Substitutions in a nanobody against ribosomal protein L26

Target, a putative eukaryotic 60S ribosomal protein L26: MKFNKQKSSSRRKMRKAHFTAPAGLRRKIMSSKLSKELRLKYKTRSLPVRKDDEVLICRGHNHGREGKVVKINRKRYKIYVERVTREKVNGESTFIGIHPSNVVLTKLKVDKNRKKILDRKAAKEN

Starting nanobody, numbered sequentially along the chain: QVQLVESGGGSAQPGGSLRLSCAVSGSLKYMDGMGWFRQAPGKQRELVARIRVYYNETNYADSVKGRFTISRDNGWNTVYLQSNSLKPEDSAVYYCNVRKLVLRELGSEHYWGQGTQVTVSS

Computed backbone of the complex, before any changes:
């Protein structure tokens, strides 16, 4: 009598895989390319975006706008950038969720842990 | 925090003009837009014109396009509404508005002046 086991196990297995996706994969998806200046300075092409990094939007309706990252939603894969908002019909303003692939990092917030990451990435990418 | 003082309202004949001014004092931090709304008796307050601070973009209600012009000084301490070719349906209380971004909610909030009456009669 194992018929309940197959049905229950299949659904549970799919849910577990979805919610336990590797943190590295999620961080890699949330990466943005570095500006030319930053690539020369840090010897790496991309880095996961963090709060307080500064970005330039290079795609979409808001291309050419820049600002500091004020919030990151890793569940929806969106970042929110200072001064980058849209107007609702009622006259309210709301921040636009932007995918990290549509921005370029122009300034990095660097702390001790991020410095270690940058040094490690520089060794790998030459 | 932000104080808004309107001036320049009054009476006009159809086809006439009025220039509304709004003096803005207090903190301009997180200010996203400045503009004018109006409210006629029995109606809801409606947008007339707005200018976005960071992008210098303007938006006008369809009913005033080509007749009204919003502008500001370089320091964002005064916003103006030049109201030309006035019609009786433009009669309303006009409110100066400042919109500020609220990071916690990823949204905005509004600050209002006390209003100035504009009356257009035939």
């Amino acid at each position: 009598m194992k018929f309940n086991k197959q049905k229950s196990s299949s659904r549970r297995k799919m849910r577990k895989a979805h919610f336990t996706a590797p943190a590295g994969l999620r961080r890699k998806i949330m990466s943005s390319k570095l500006s030319k200046e930053l690539r020369l300075k840090y010897k790496t092409r991309s880095l996961p975006v963090r709060k307080d990094d500064e970005v330039l939007i290079c795609r979409g309706h808001n291309h050419g706008r820049e600002g500091k990252v004020v919030k990151i939603n890793r569940k929806r894969y969106k970042i929110y950038v200072e001064r980058v908002t849209r107007e609702k019909v009622n006259g309210e303003s709301t921040f636009i969720g932007i995918h990290p692939s549509n921005v370029v990092l122009t300034k990095l917030k660097v702390d001790k842990n991020r410095k270690k990451i940058l040094d490690r990435k520089a060794a790998k990418e030459n | 925090q932000v104080q808004l003082v309107e001036s320049g309202g009054g009476s006009a004949q159809p086809g006439g003009s009025l220039r509304l001014s709004c003096a803005v004092s207090g903190s301009l931090k997180y200010m996203d837009g400045m503009g004018w709304f109006r409210q006629a008796p029995g109606k809801q307050r409606e947008l007339v014109a707005r200018i976005r601070v960071y992008y210098n973009e303007t938006n006008y209600a369809d009913s005033v396009k080509g007749r009204f012009t919003i502008s500001r000084d370089n320091g964002w301490n005064t916003v103006y509404l030049q109201s030309n070719s006035l019609k009786p349906e433009d009669s309303a209380v006009y409110y100066c508005n400042v919109r500020k971004l609220v990071l916690r909610e990823l949204g905005s909030e509004h600050y209002w002046g006390q209003g100035t009456q504009v009356t257009v009669s035939s």

Nothing here was measured: all structures and binding effects are computational predictions.

1. The variant changing nanobody leucine 101 to phenylalanine behaved, in prediction, as a severely compromised binder. Leu101, in CDR3, had rested against target Thr85 and Phe95, whereas the variant could not be placed reliably on the target. The larger, rigid ring may not have fitted that space. The starting design remained the current lead.

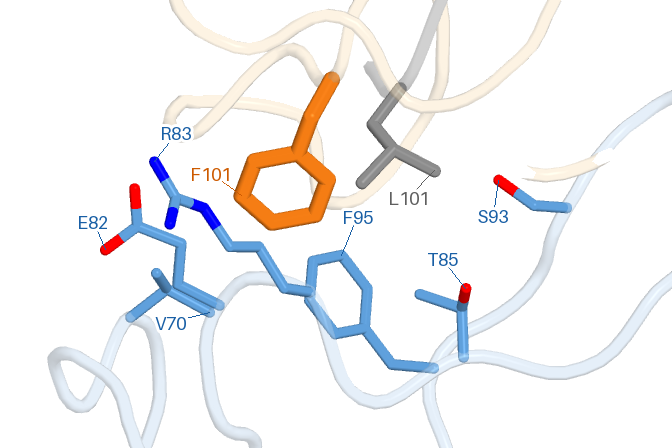
Leucine 101 to phenylalanine near target Thr85 and Phe95, with the old side chain gray, the new one orange and target residues blue. These views use one predicted model apiece and draw its polar contacts as dashes; only those that persist from model to model count as bonds in the text.

2. Our calculations indicated that arginine 50 to valine, arginine 52 to tyrosine, tyrosine 54 to aspartate and glutamate 109 to leucine together strongly disfavored complex formation. In CDR2, Arg50 had formed a salt bridge with target Glu87, Arg52 had hydrogen-bonded to target Thr85, and Tyr54 had lain against target Arg83; Glu109 had no stable partner. No dependable complex emerged. Losing positive charge near Glu87 was a plausible cause, though untested alone.

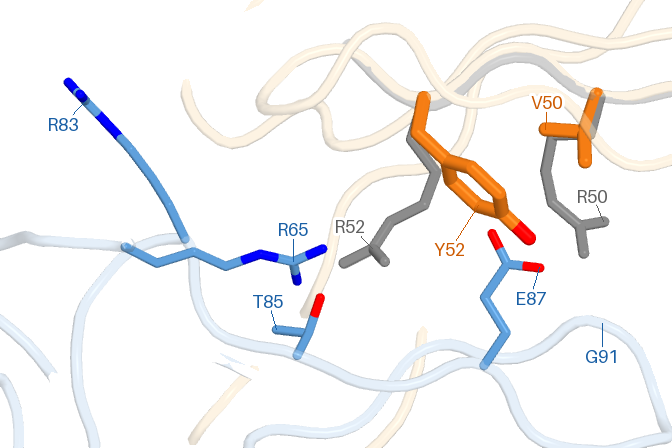
Arginine 52 to tyrosine and arginine 50 to valine, overlaid on the earlier pose near target Arg65, Thr85 and Glu87.

3. Leucine 106 to tyrosine appeared highly detrimental to predicted binding. This CDR3 leucine had nestled against target Lys71, Tyr80 and Phe95 while forming a backbone hydrogen bond with Phe95. With tyrosine, the binding mode became uncertain, suggesting that a bulky ring with a polar tip did not suit the patch.

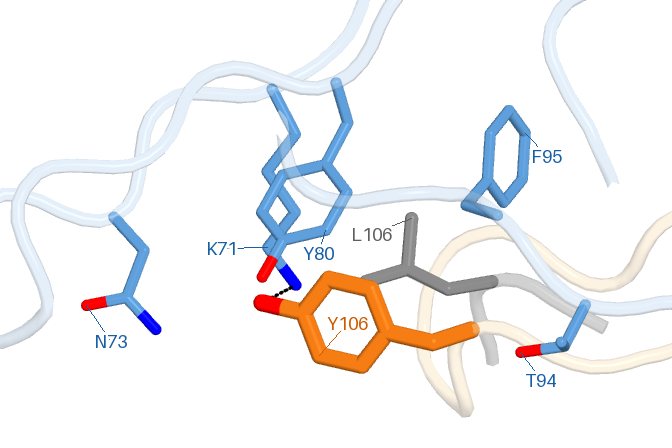
Leucine 106 to tyrosine beside target Lys71, Tyr80 and Phe95.

4. Model output for aspartate 32 to glutamate, arginine 104 to lysine, leucine 106 to methionine and serine 108 to asparagine showed essentially unaltered binding. In CDR1, Glu32 hydrogen-bonded to target Thr85, where Asp32 had bonded to target Ser93. Lys104 lost the arginine's faint contact with target Lys71, and Met106 kept target Lys71 and Phe95 but not Tyr80. Asn108 still hydrogen-bonded to target Glu92 and Ser93, though the backbone pairing was lost. These conservative substitutions seemed tolerable as a set, but were not carried forward.

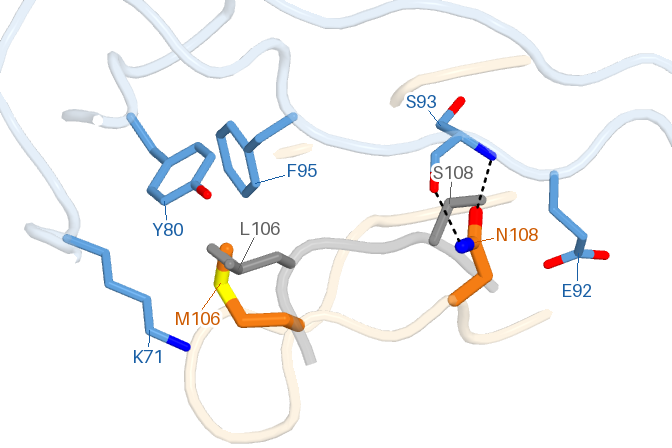
Leucine 106 to methionine and serine 108 to asparagine with target Lys71, Tyr80, Glu92, Ser93 and Phe95.

5. Against the target, tyrosine 55 to glycine, glycine 107 to lysine, serine 108 to phenylalanine and glutamate 109 to isoleucine made for a far worse predicted binder. Tyr55 had leaned on target Arg65 and bonded to the backbone of target Arg83, while Ser108 had bonded to target Glu92 and Ser93. Gly107 had only grazed the target, and Glu109 had no lasting contact. The variant found no convincing placement, perhaps because one ring was removed and another crowded a polar site.

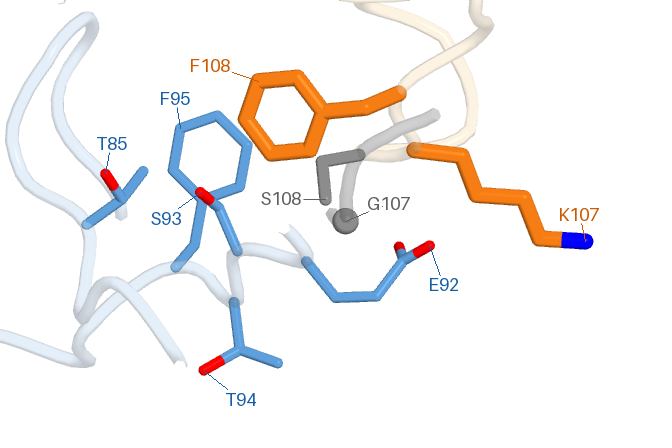
Serine 108 to phenylalanine and glycine 107 to lysine near target Glu92, Ser93, Thr94 and Phe95.

6. In summary, serine 108 to glycine was a large predicted setback. The substitution removed the hydroxyl from a residue that had hydrogen-bonded to target Glu92 and Ser93, and the complex was no longer modelled with confidence. With these neighbors, the loop may have depended on the serine's bonding or its more restricted backbone.

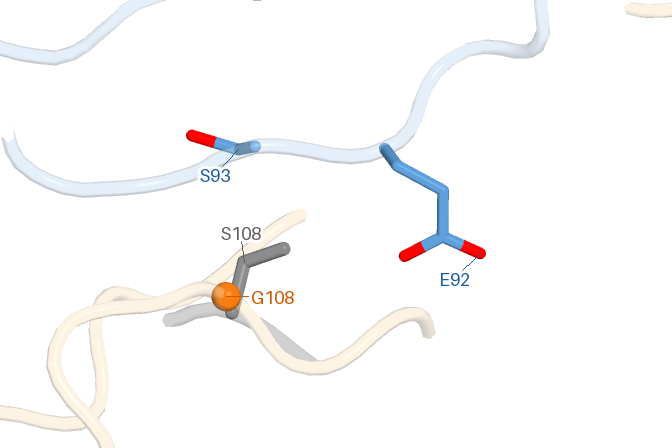
Serine 108 to glycine beside target Glu92 and Ser93.

7. The variant combining tyrosine 54 to aspartate, glutamate 57 to glycine, arginine 99 to alanine and histidine 110 to lysine behaved as a badly compromised binder in the models. Tyr54 had touched target Arg83, Glu57 and Arg99 had formed salt bridges with target Arg65 and Glu87 respectively, and His110 had bonded to target Glu92. No reliable arrangement remained. Removing these charge pairs probably contributed, but no single substitution could be blamed.

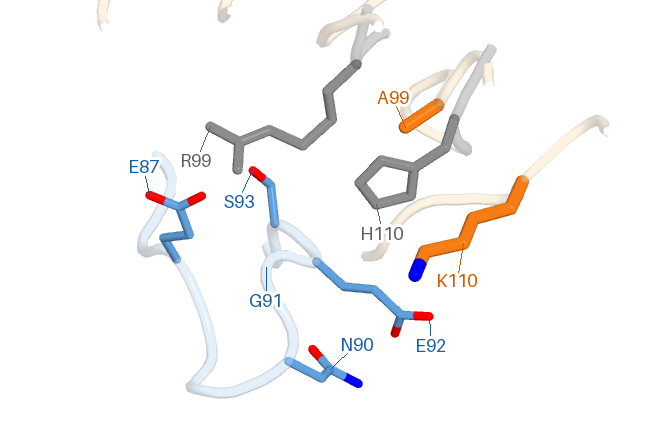
Histidine 110 to lysine and arginine 99 to alanine near target Glu87, Gly91 and Glu92.

8. Our calculations indicated that aspartate 32 to glutamate, arginine 50 to tryptophan, arginine 99 to tryptophan and leucine 106 to lysine sharply disfavored complex formation. Both arginines had paired with target Glu87, whose charge tryptophan cannot balance, and Lys106 put a positive charge where leucine had touched target Lys71. The pose was unresolved. Glu32, replacing the partner of target Ser93, had been tolerated in variant 4 and seemed the least likely cause.

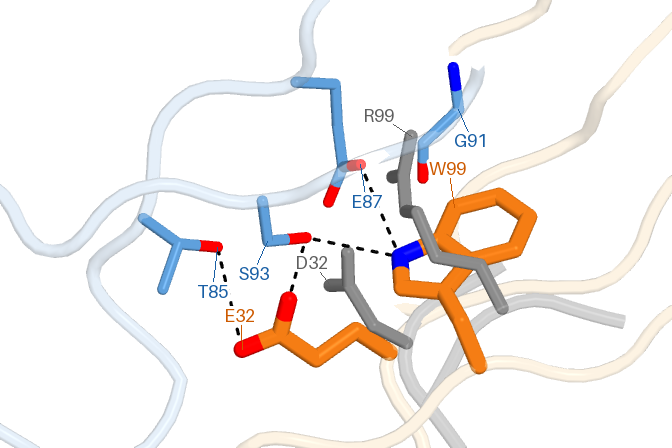
Arginine 99 to tryptophan and aspartate 32 to glutamate near target Thr85, Glu87 and Ser93.

9. Arginine 52 to glutamate, leucine 101 to serine, leucine 106 to glutamate and serine 108 to aspartate together appeared very detrimental to computed binding. The leucines had both covered target Phe95, while Arg52 had contacted target Glu87 and Ser108 target Glu92. No trustworthy complex formed, plausibly because nonpolar packing was lost and acidic groups were set beside acidic target residues.

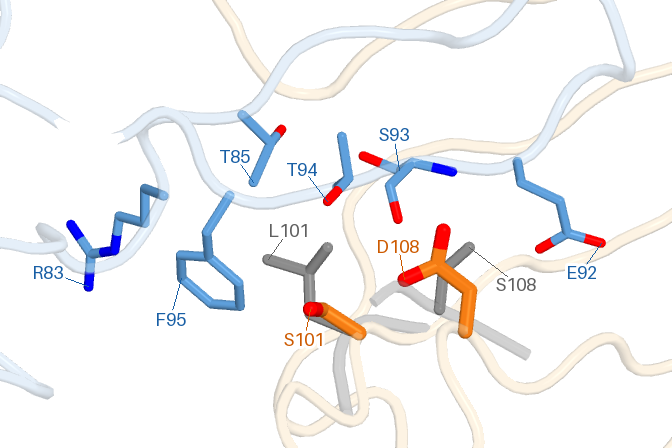
Leucine 101 to serine and serine 108 to aspartate, overlaid on the earlier pose near target Thr85, Glu92 and Phe95.

10. Model output for leucine 103 to isoleucine showed improved binding. Leu103 had packed against target Val70 and Phe95; Ile103 kept both and also reached target Lys71. Isoleucine has the same size and nonpolar character but branches closer to the backbone, which may have fitted this surface better. This variant became the current lead.

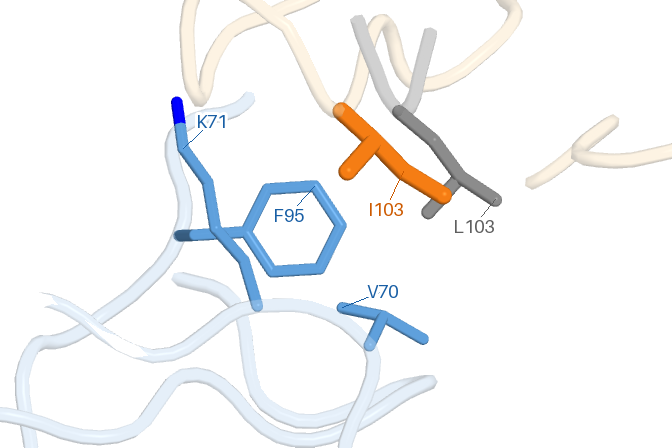
Leucine 103 to isoleucine against target Val70, Lys71 and Phe95.

11. Against the target, glycine 107 to lysine made for a worse predicted binder than the current lead. Gly107 had brushed target Ser93, Thr94 and Phe95, and Lys107 only skimmed Ser93 and Phe95. Elsewhere, nanobody Arg52 gained a salt bridge with target Glu87, and nanobody Tyr55 a contact with target Arg83. The contacts did not explain the decline, and the lysine was not kept.

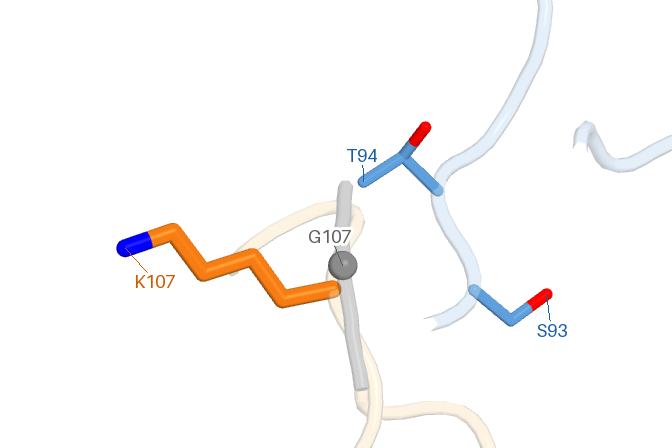
Glycine 107 to lysine beside target Ser93 and Thr94.

12. In summary, tyrosine 55 to phenylalanine, arginine 99 to isoleucine, leucine 101 to lysine and leucine 106 to alanine amounted to a major computed setback. Tyr55 had rested on target Arg65, Arg99 had paired with target Glu87, and both leucines had lain against target Phe95. The variant had no well-defined pose. Phenylalanine preserved the ring at 55, so the lost salt bridge and nonpolar packing seemed likelier causes.

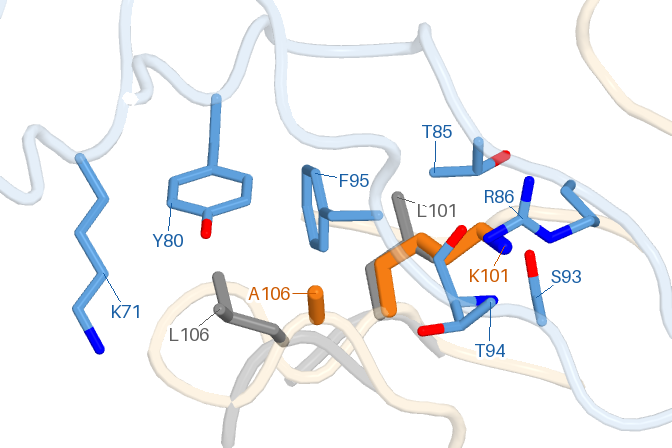
Leucine 106 to alanine and leucine 101 to lysine, overlaid on the earlier pose near target Tyr80, Thr85 and Phe95.

13. The variant carrying arginine 52 to serine, tyrosine 55 to lysine, valine 102 to serine and arginine 104 to isoleucine was predicted to behave as a heavily compromised binder. In the current lead, Arg52 had bonded to target Thr85, Tyr55 had touched target Arg65, Val102 had grazed target Phe95, and the Arg104 backbone had bonded to target Lys71. No credible placement was found. Repulsion between the new Lys55 and target Arg65 was one possible reason.

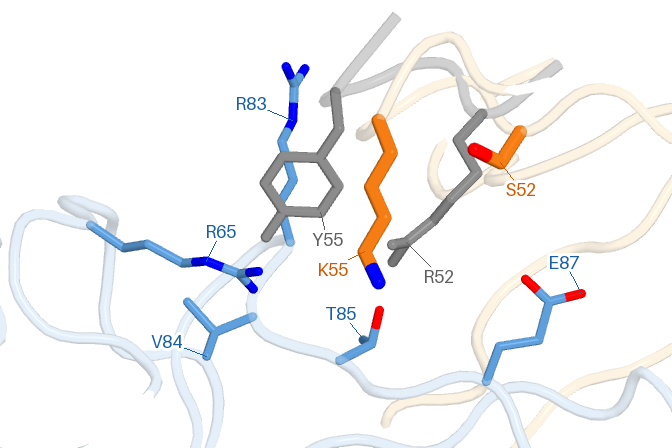
Tyrosine 55 to lysine and arginine 52 to serine near target Arg65, Thr85 and Glu87.

14. Our calculations indicated that glutamate 57 to aspartate, arginine 104 to serine, glycine 107 to lysine and serine 108 to glycine together favored complex formation. Position 57 made no steady contact in either the current lead or the variant, and Ser104 kept the backbone bond to target Lys71. Lys107 now packed against target Thr94, while Gly108 lost the bond to target Glu92 but retained backbone pairing with target Ser93. Nanobody Tyr54 gained contact with target Arg65, and nanobody Tyr55 bonded to target Asn62 and the Thr85 backbone. Some contacts lapsed, including nanobody Arg52 with target Thr85 and nanobody Ile103 with target Phe95.

Lys107 and Gly108 had each fared poorly alone. Moving the flexible glycine along by one position may have let the loop seat the lysine, but no variant isolated that pair. All four substitutions entered the current lead.

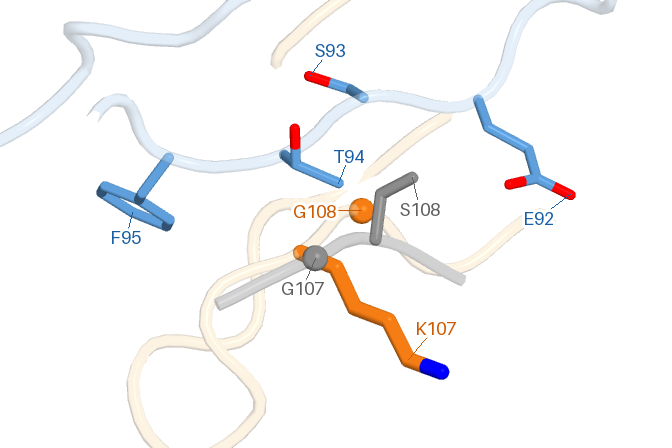
Serine 108 to glycine and glycine 107 to lysine along target Glu92, Ser93, Thr94 and Phe95.

15. Glycine 108 to leucine appeared severely detrimental to modelled binding. Gly108 had paired its backbone with target Ser93, and with leucine no clear binding mode survived. Since serine and asparagine had been accommodated in earlier settings, a bulky nonpolar group probably fitted this polar site poorly.

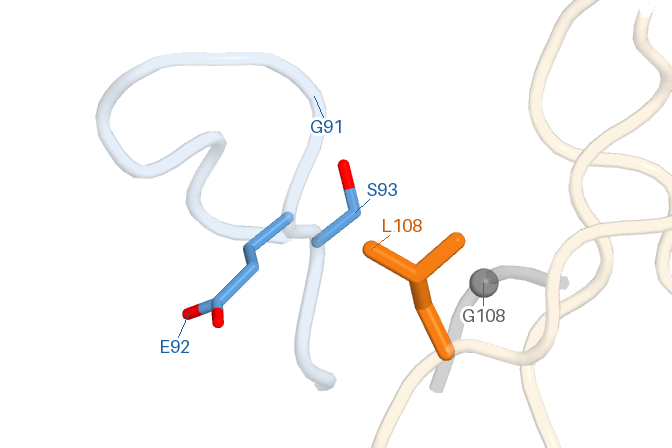
Glycine 108 to leucine near target Gly91, Glu92 and Ser93.

16. Model output for leucine 106 to proline showed greatly impaired binding. Leu106 had packed against target Lys71, Tyr80 and Phe95 and shared a backbone hydrogen bond with Phe95. The variant could not be positioned with confidence. Proline lacks an amide hydrogen, constrains the backbone and has less reach, so both bonding and packing may have suffered.

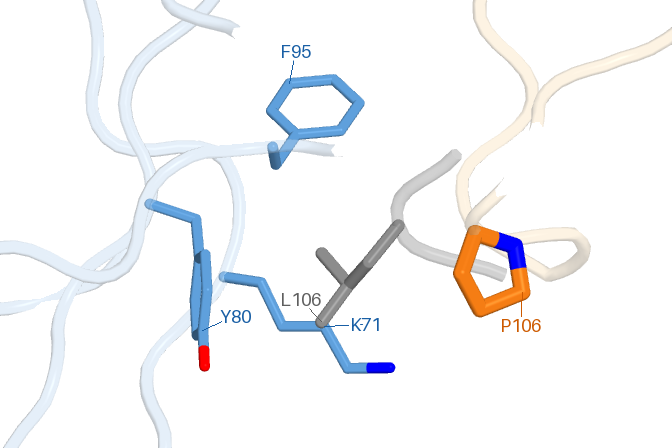
Leucine 106 to proline, overlaid on the earlier pose beside target Lys71, Tyr80 and Phe95.

The best design overall was variant 14, carrying Asp57, Ile103, Ser104, Lys107 and Gly108. It was predicted to bind far better than the starting nanobody, with moderate confidence in its interface.

Final sequence: QVQLVESGGGSAQPGGSLRLSCAVSGSLKYMDGMGWFRQAPGKQRELVARIRVYYNDTNYADSVKGRFTISRDNGWNTVYLQSNSLKPEDSAVYYCNVRKLVISELKGEHYWGQGTQVTVSS

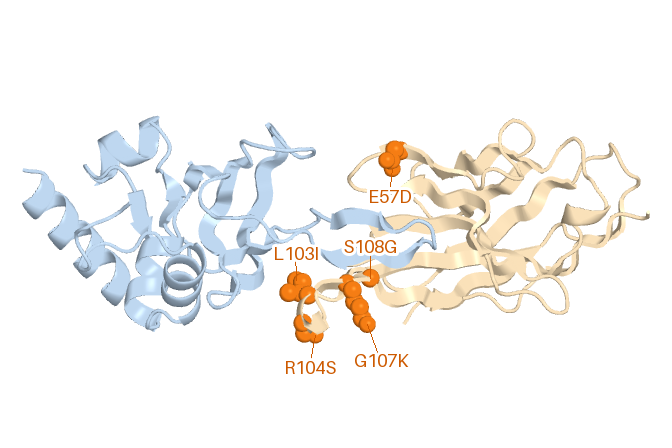
The whole final complex, with the target pale blue, the nanobody pale orange and side chains that differ from the start as orange spheres.

For this target, the predictions favored medium-sized aliphatic side chains in CDR3: Leu101 against target Thr85 and Phe95, Ile103 against target Val70, and Leu106 against target Lys71, Tyr80 and Phe95. They also favored backbone hydrogen bonds from nanobody positions 104, 106 and 108 to target Lys71, Phe95 and Ser93, respectively. The best model retained nanobody Arg50 and Arg99 to balance target Glu87, Asp32 to bond with target Ser93, and Tyr54 and Tyr55 against target Arg65, although none of these was varied alone.

The predictions argued against aromatic rings at nanobody positions 101 and 106, proline at 106 and bulky nonpolar groups at 108. Combinations that removed the arginines facing target Glu87 or put charge on the nonpolar patch also fared badly. Lys107 and Gly108 were favored only together, and alongside Asp57 and Ser104, so neither should be assumed to help alone.